Client: The target is a bacterial cupin type-2 domain-containing protein: MDKYLITREEIDTLTGISKTHFLNDNAKRSNKSLGDLTGLTGFGFHIIEVEPGRESSEFHKHYHEDECVYVLEGEATAKIGAHSYSIKAGDFIGYRAGGQAHSIENTGDTTLKCIVVGQRLDHDVGDYPNLQKRIYRQQGLPWNLVDIAAISEPKAGKKV

The starting nanobody is: QVQLQESGGGLVQPGGSLRLSCAASGSSISDYIMGWYRQAPGKQREQVATIGPLGHTKYADSVKGRFTISRDNAKNTVYLQMNSLKPEDTAVYYCNAKLDSSPDGPEESWGQGTQVTVSS

Modelled complex:
Amino acid sequence: MDKYLITREEIDTLTGISKTHFLNDNAKRSNKSLGDLTGLTGFGFHIIEVEPGRESSEFHKHYHEDECVYVLEGEATAKIGAHSYSIKAGDFIGYRAGGQAHSIENTGDTTLKCIVVGQRLDHDVGDYPNLQKRIYRQQGLPWNLVDIAAISEPKAGKKV
Amino acid sequence: QVQLQESGGGLVQPGGSLRLSCAASGSSISDYIMGWYRQAPGKQREQVATIGPLGHTKYADSVKGRFTISRDNAKNTVYLQMNSLKPEDTAVYYCNAKLDSSPDGPEESWGQGTQVTVSS
């Protein structure tokens, strides 16, 4: 069946996929990846759920991909750069590419429910500033995770 | 993490048929976008066909009408039926599983590949 529409009732019956982030044992969320279910390839569109005390991700930034969040239900704390913000249902966060690192912790008493949208480019670079690691994503290659301290910055030869 | 193993490749004459299989283990593929890609010598890997969790399919123009992707979630397996094969279809064929459940972007898993050779 070539499916375009997923009704609210159908979405409500999806189990979703629960994962713990590979760099942060407290970053546990479930995802209903509606974009994937309908064949979108240009960006991800997810309904996520984060339980009280859990985080949505490890604190990170993207160099090339825009990401955004719209809060459907609940309350939480968003870290963006060096600042923390209270967020609640109806709030929007635009995480522009090359901007500050970010994460969300559910500091409320109920499940946090959000729409998360992110670009899916052929290439992206991400940083995890609290862990001093960098991830490289290239279509067709596995993820490469590197300690930033191990990265060298060579120059293109020596002028003669 | 899902692990993928292709099979069913081989040598076939032009106009012939092959059916590739991709057996997945470690996780259910039911929520994954599954796909077949191919890489000929000296060329970049290219998408051949994909199939979403709800059955949405996409095909490269070069294979439309000749190739059919299908999935059997109960067997945790994806298939590529290749008909009317041409020498241009000669390549290593790779199975791919894509899941975008991380804020870090889509997670991809790849099989080791199976050789398909179409020679006259």

How does it sit?

Consultant: Complexes and outcomes alike are computed, not measured, and numbering runs sequentially along each chain. In CDR1, D31 and I33 rest on target I17 and D36, while CDR2's P53 and L54 lie against target L37. CDR3 reaches a polar region, where D100 meets target H46 and R120, P103 meets H62, and D104 meets H21 and Y128.

Client: What does D31S/P103Y do?

Consultant: Predicted affinity decreases. The mutations alter side chains that lay against target I17, R29 and S57. The variant has no reliable pose, and neither mutation can be singled out.

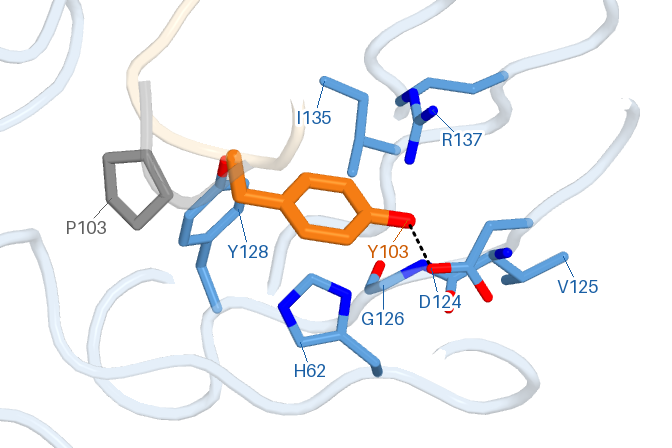
P103Y near target H62, Y128 and I135, with old side chains gray, new ones orange and target residues blue. These views use one predicted model apiece and draw its polar contacts as dashes; the text goes by what most predictions agree on, which may be fewer bonds.

Client: And L54F/H56Y?

Consultant: The pair is predicted to be deleterious. L54 packed against target L37, while H56 only grazed the target. Larger rings may crowd CDR2, but the placement is too uncertain to tell.

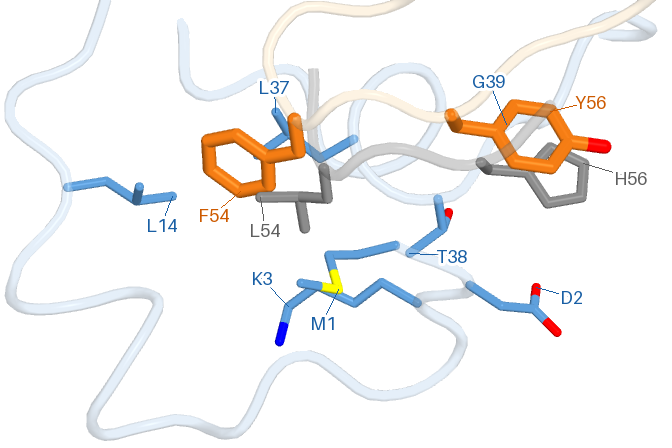
L54F/H56Y near target K3, L37 and G39.

Client: What about D104W?

Consultant: It lowers predicted affinity. Tryptophan removes the carboxylate from a residue that hydrogen-bonded to target H21 and Y128, and no dependable pose emerges. This spot may prefer a small acid.

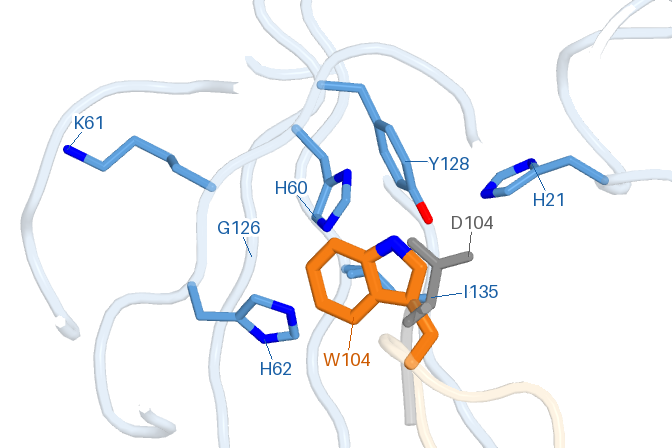
D104W near target H21, H62 and Y128.

Client: D100T?

Consultant: Predicted affinity falls. D100 formed a salt bridge with target R120 and a hydrogen bond with H46. Neutral threonine cannot make that bridge, which may be why the complex is poorly defined.

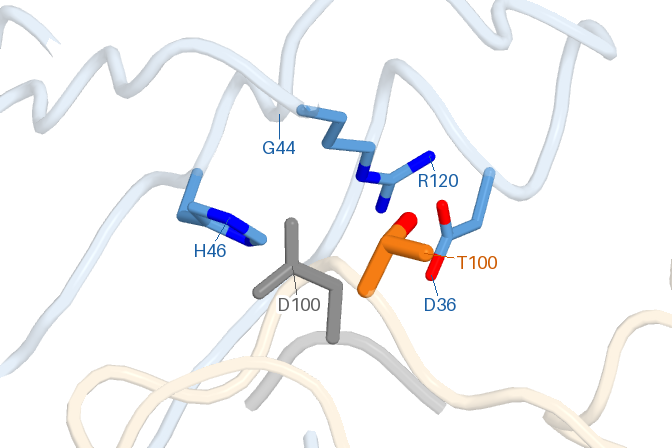
D100T laid onto the earlier pose, near target H46 and R120.

Client: How does P53A/D104Y fare?

Consultant: It is predicted to be deleterious. The proline against target L37 and the aspartate bonded to H21 and Y128 both go, leaving no trustworthy pose. This echoes D104W, though either mutation could contribute.

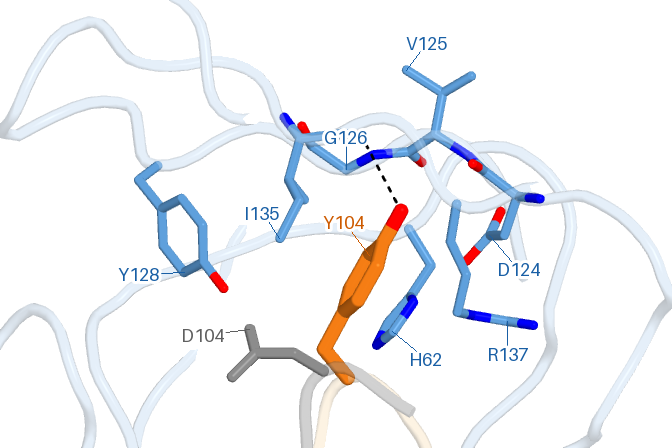
D104Y near target H62, Y128 and I135.

Client: H56N/D100L?

Consultant: Predicted affinity drops, and the model cannot place the binder reliably. H56 made little contact, so I suspect leucine's inability to pair with target R120, though the mutations are not separated.

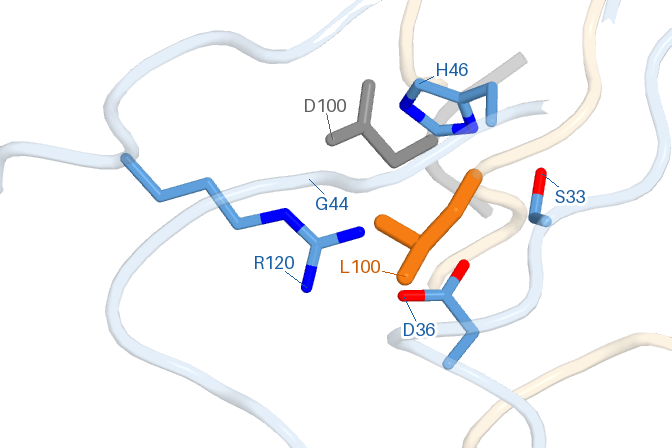
D100L laid onto the earlier pose, near target D36, H46 and R120.

Client: What happens with L54R/S101Y?

Consultant: The prediction is deleterious. A charge replaces the leucine against target L37, and a large ring replaces the serine against target N31. Without a credible pose, the cause stays open.

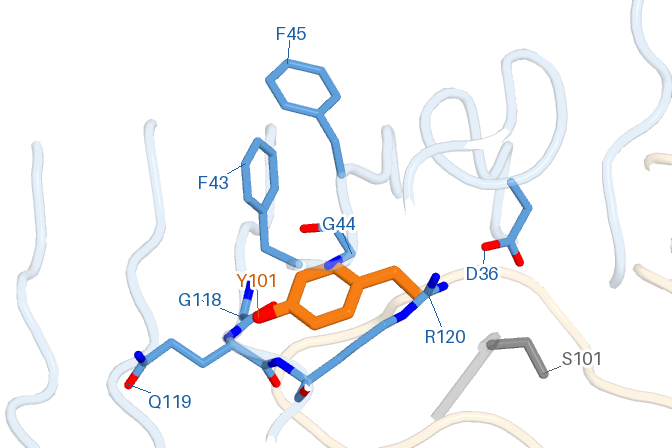
S101Y laid onto the earlier pose, near target F43, G44 and R120.

Client: And D100H?

Consultant: Predicted affinity decreases, with the pose unresolved. Histidine can hydrogen-bond but offers target R120 no negative charge, so polarity alone seems insufficient.

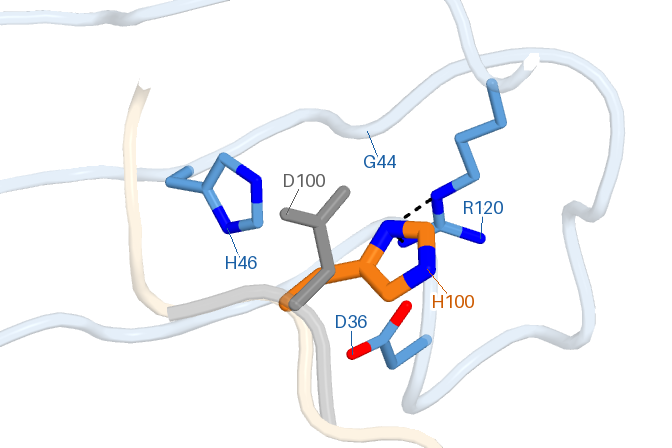
D100H near target D36, H46 and R120.

Client: D31Y/G52A?

Consultant: Predicted affinity increases greatly, and this becomes the working design. Where D31 only packed on target I17, Y31 covers G16, I17 and L37 and hydrogen-bonds to the backbone of T15 and G16. A52 merely brushes the target. Binder L54 also gains backbone hydrogen bonds with target K3 and L37. The ring probably suits this partly hydrophobic patch, although alanine may share the credit.

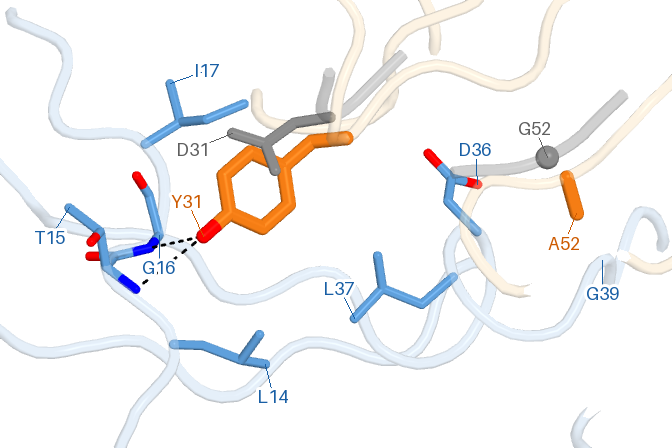
D31Y/G52A near target T15, G16, I17 and L37.

Client: What about S30T/G105K?

Consultant: It is predicted to be deleterious. Position 30 hardly reaches target L37 either way. K105 packs on target F22 and W143, improving on glycine's faint contact, but binder D100 loses its backbone bond to target S33, and S101 leaves target N31. The new packing may come at the expense of the loop's fit.

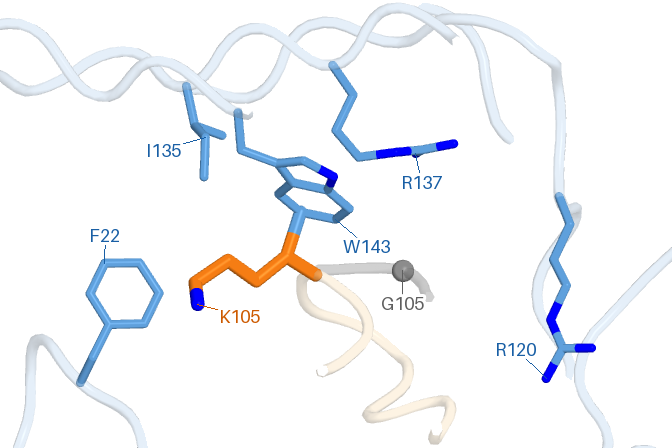
G105K near target F22, R120 and W143.

Client: P103F?

Consultant: This is predicted to be beneficial and is carried forward. Proline made a backbone hydrogen bond to target H62. Phenylalanine packs against H62, D124, V125, G126 and I135, while its backbone bonds to H21 and Y128. Binder D104 gains a salt bridge with target R29. The ring appears to fill a pocket. The similar P103Y came with D31S and in another background, so it does not rule out aromatics here.

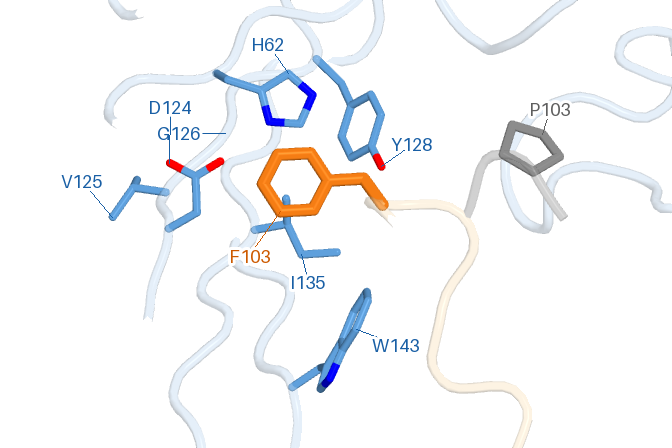
P103F near target H62, V125 and I135, with the old binder laid onto the new pose.

Client: P53T/G105D?

Consultant: Predicted affinity falls sharply. P53 rested on target D36 and L37, while G105 skimmed F22 and W143. Replacing proline and glycine could reshape both loops, but there is no convincing pose to confirm that.

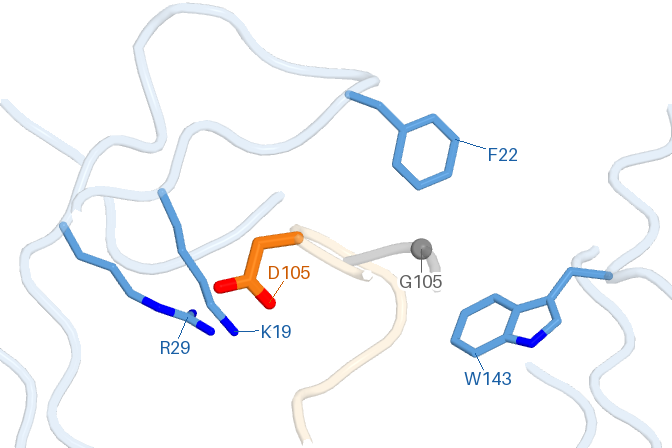
G105D laid onto the earlier pose, near target K19, F22 and R29.

Client: What does F103G do?

Consultant: It is predicted to be strongly deleterious. Glycine only grazes target H21, giving up the pocket packing and the backbone bonds to H21 and Y128. As a lone mutation, it supports the ring's importance.

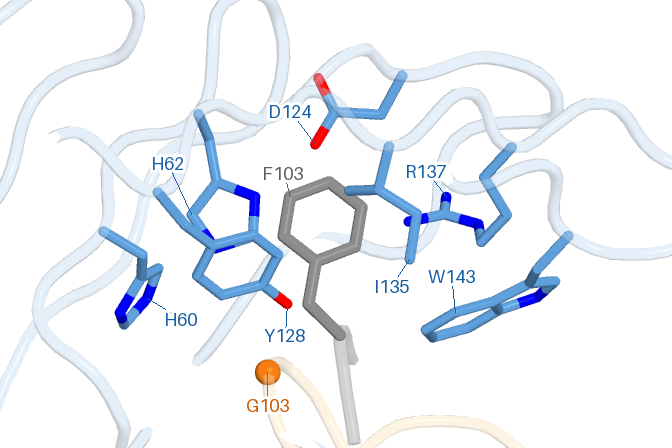
F103G near target H62, Y128 and I135.

Client: And Y31W/I33V?

Consultant: Predicted affinity increases, making this the working design. W31 keeps tyrosine's packing on target L14 and I17 and its bond to the T15 backbone. It leaves G16 but reaches target K32, S33, L34 and L37. V33 rests on target D36, as isoleucine did, and binder D104 adds a salt bridge with target K19. The broader ring plausibly helps, though its effect is not isolated.

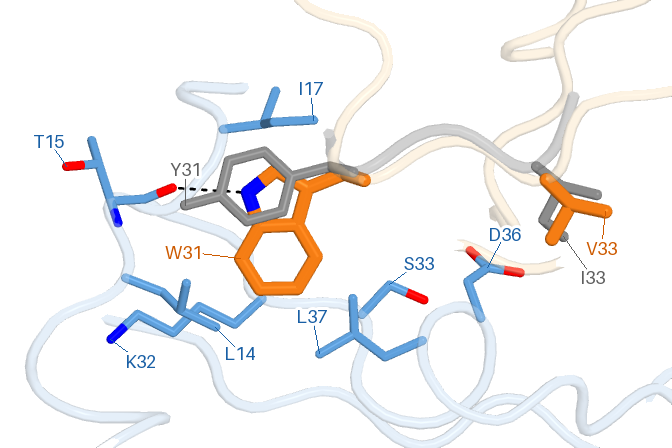
Y31W/I33V near target L14, I17, D36 and L37.

Client: A52Y/D100E?

Consultant: A large decrease in affinity is predicted. Y52 packs on target G39, which alanine scarcely reached. E100 keeps the salt bridge to target R120 but loses H46. The binder shifts, and L54 loses its backbone bonds to target K3 and L37. Either longer side chain might be displacing it.

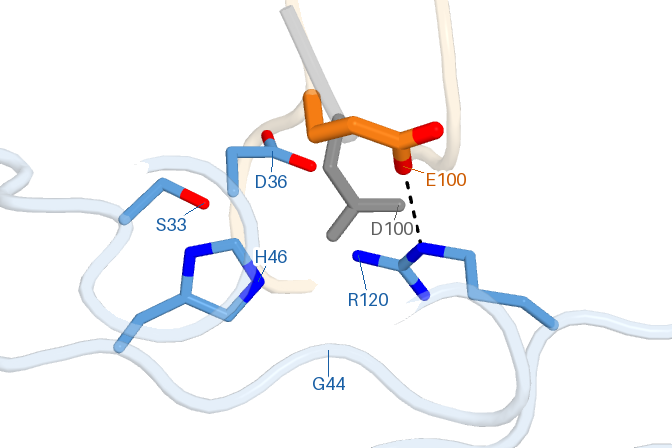
D100E near target D36, H46 and R120.

Client: How about D104S/G105D?

Consultant: The pair is predicted to be highly deleterious. D104 bridged target K19 and R29, whereas S104 hydrogen-bonds to E65. D105 takes over the R29 bridge, but the bonds from binder D100 and S102 to target H46 and H62 disappear. Moving the acid along the loop apparently does not substitute for it.

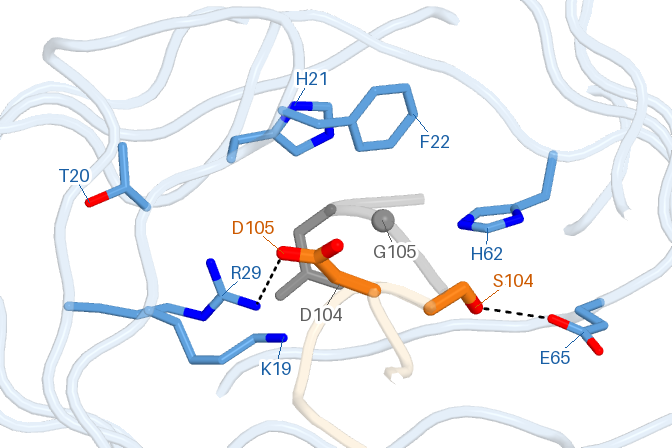
D104S/G105D near target K19, R29 and E65, with the old binder laid onto the new pose.

Client: D100G/S102V?

Consultant: Predicted affinity decreases. G100 gives up the contacts with target H46 and R120. V102 trades serine's hydrogen bond to target H62 for packing on R29, H46, I48 and V116, and binder F103 loses its packing on H62. The added hydrophobic contact seems not to repay those losses.

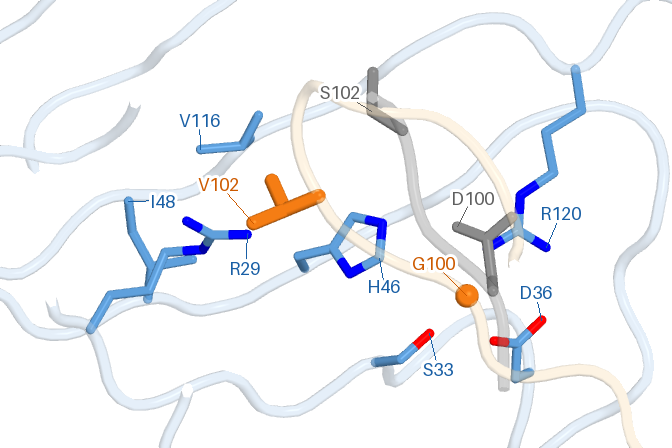
D100G/S102V near target H46, I48, V116 and R120.

Client: Which design comes out best?

Consultant: The one carrying D31W/I33V/G52A/P103F, with a confidently modelled interface and far higher predicted affinity than the start: QVQLQESGGGLVQPGGSLRLSCAASGSSISWYVMGWYRQAPGKQREQVATIAPLGHTKYADSVKGRFTISRDNAKNTVYLQMNSLKPEDTAVYYCNAKLDSSFDGPEESWGQGTQVTVSS

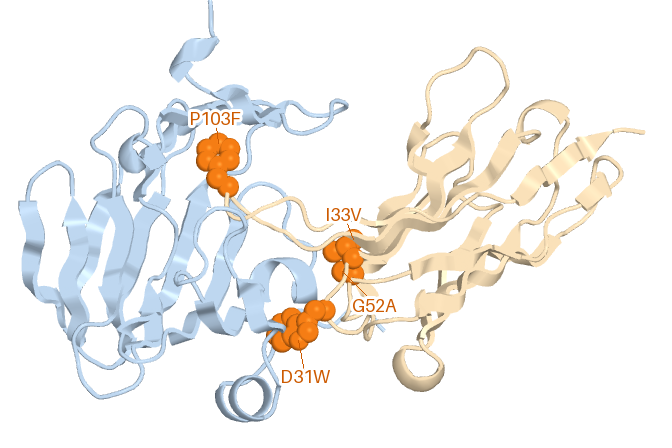
The final complex, with the target pale blue, the binder pale orange and side chains that differ from the start as orange spheres.

Client: So what does this target want from a binder?

Consultant: The predictions favor aromatic anchors at both 31 and 103: tryptophan across target L14, I17, L34 and L37, and phenylalanine in the pocket by H62, V125 and I135. They also favor aspartate at 100, facing target H46 and R120, and at 104, facing K19 and R29. In CDR2, they support a small residue at 52, with P53 and L54 against target L37, although that evidence comes from paired mutations.

They argue against emptying the pocket at 103 or replacing either aspartate. More tentatively, they disfavor bulky additions to CDR2 and charged residues in place of G105.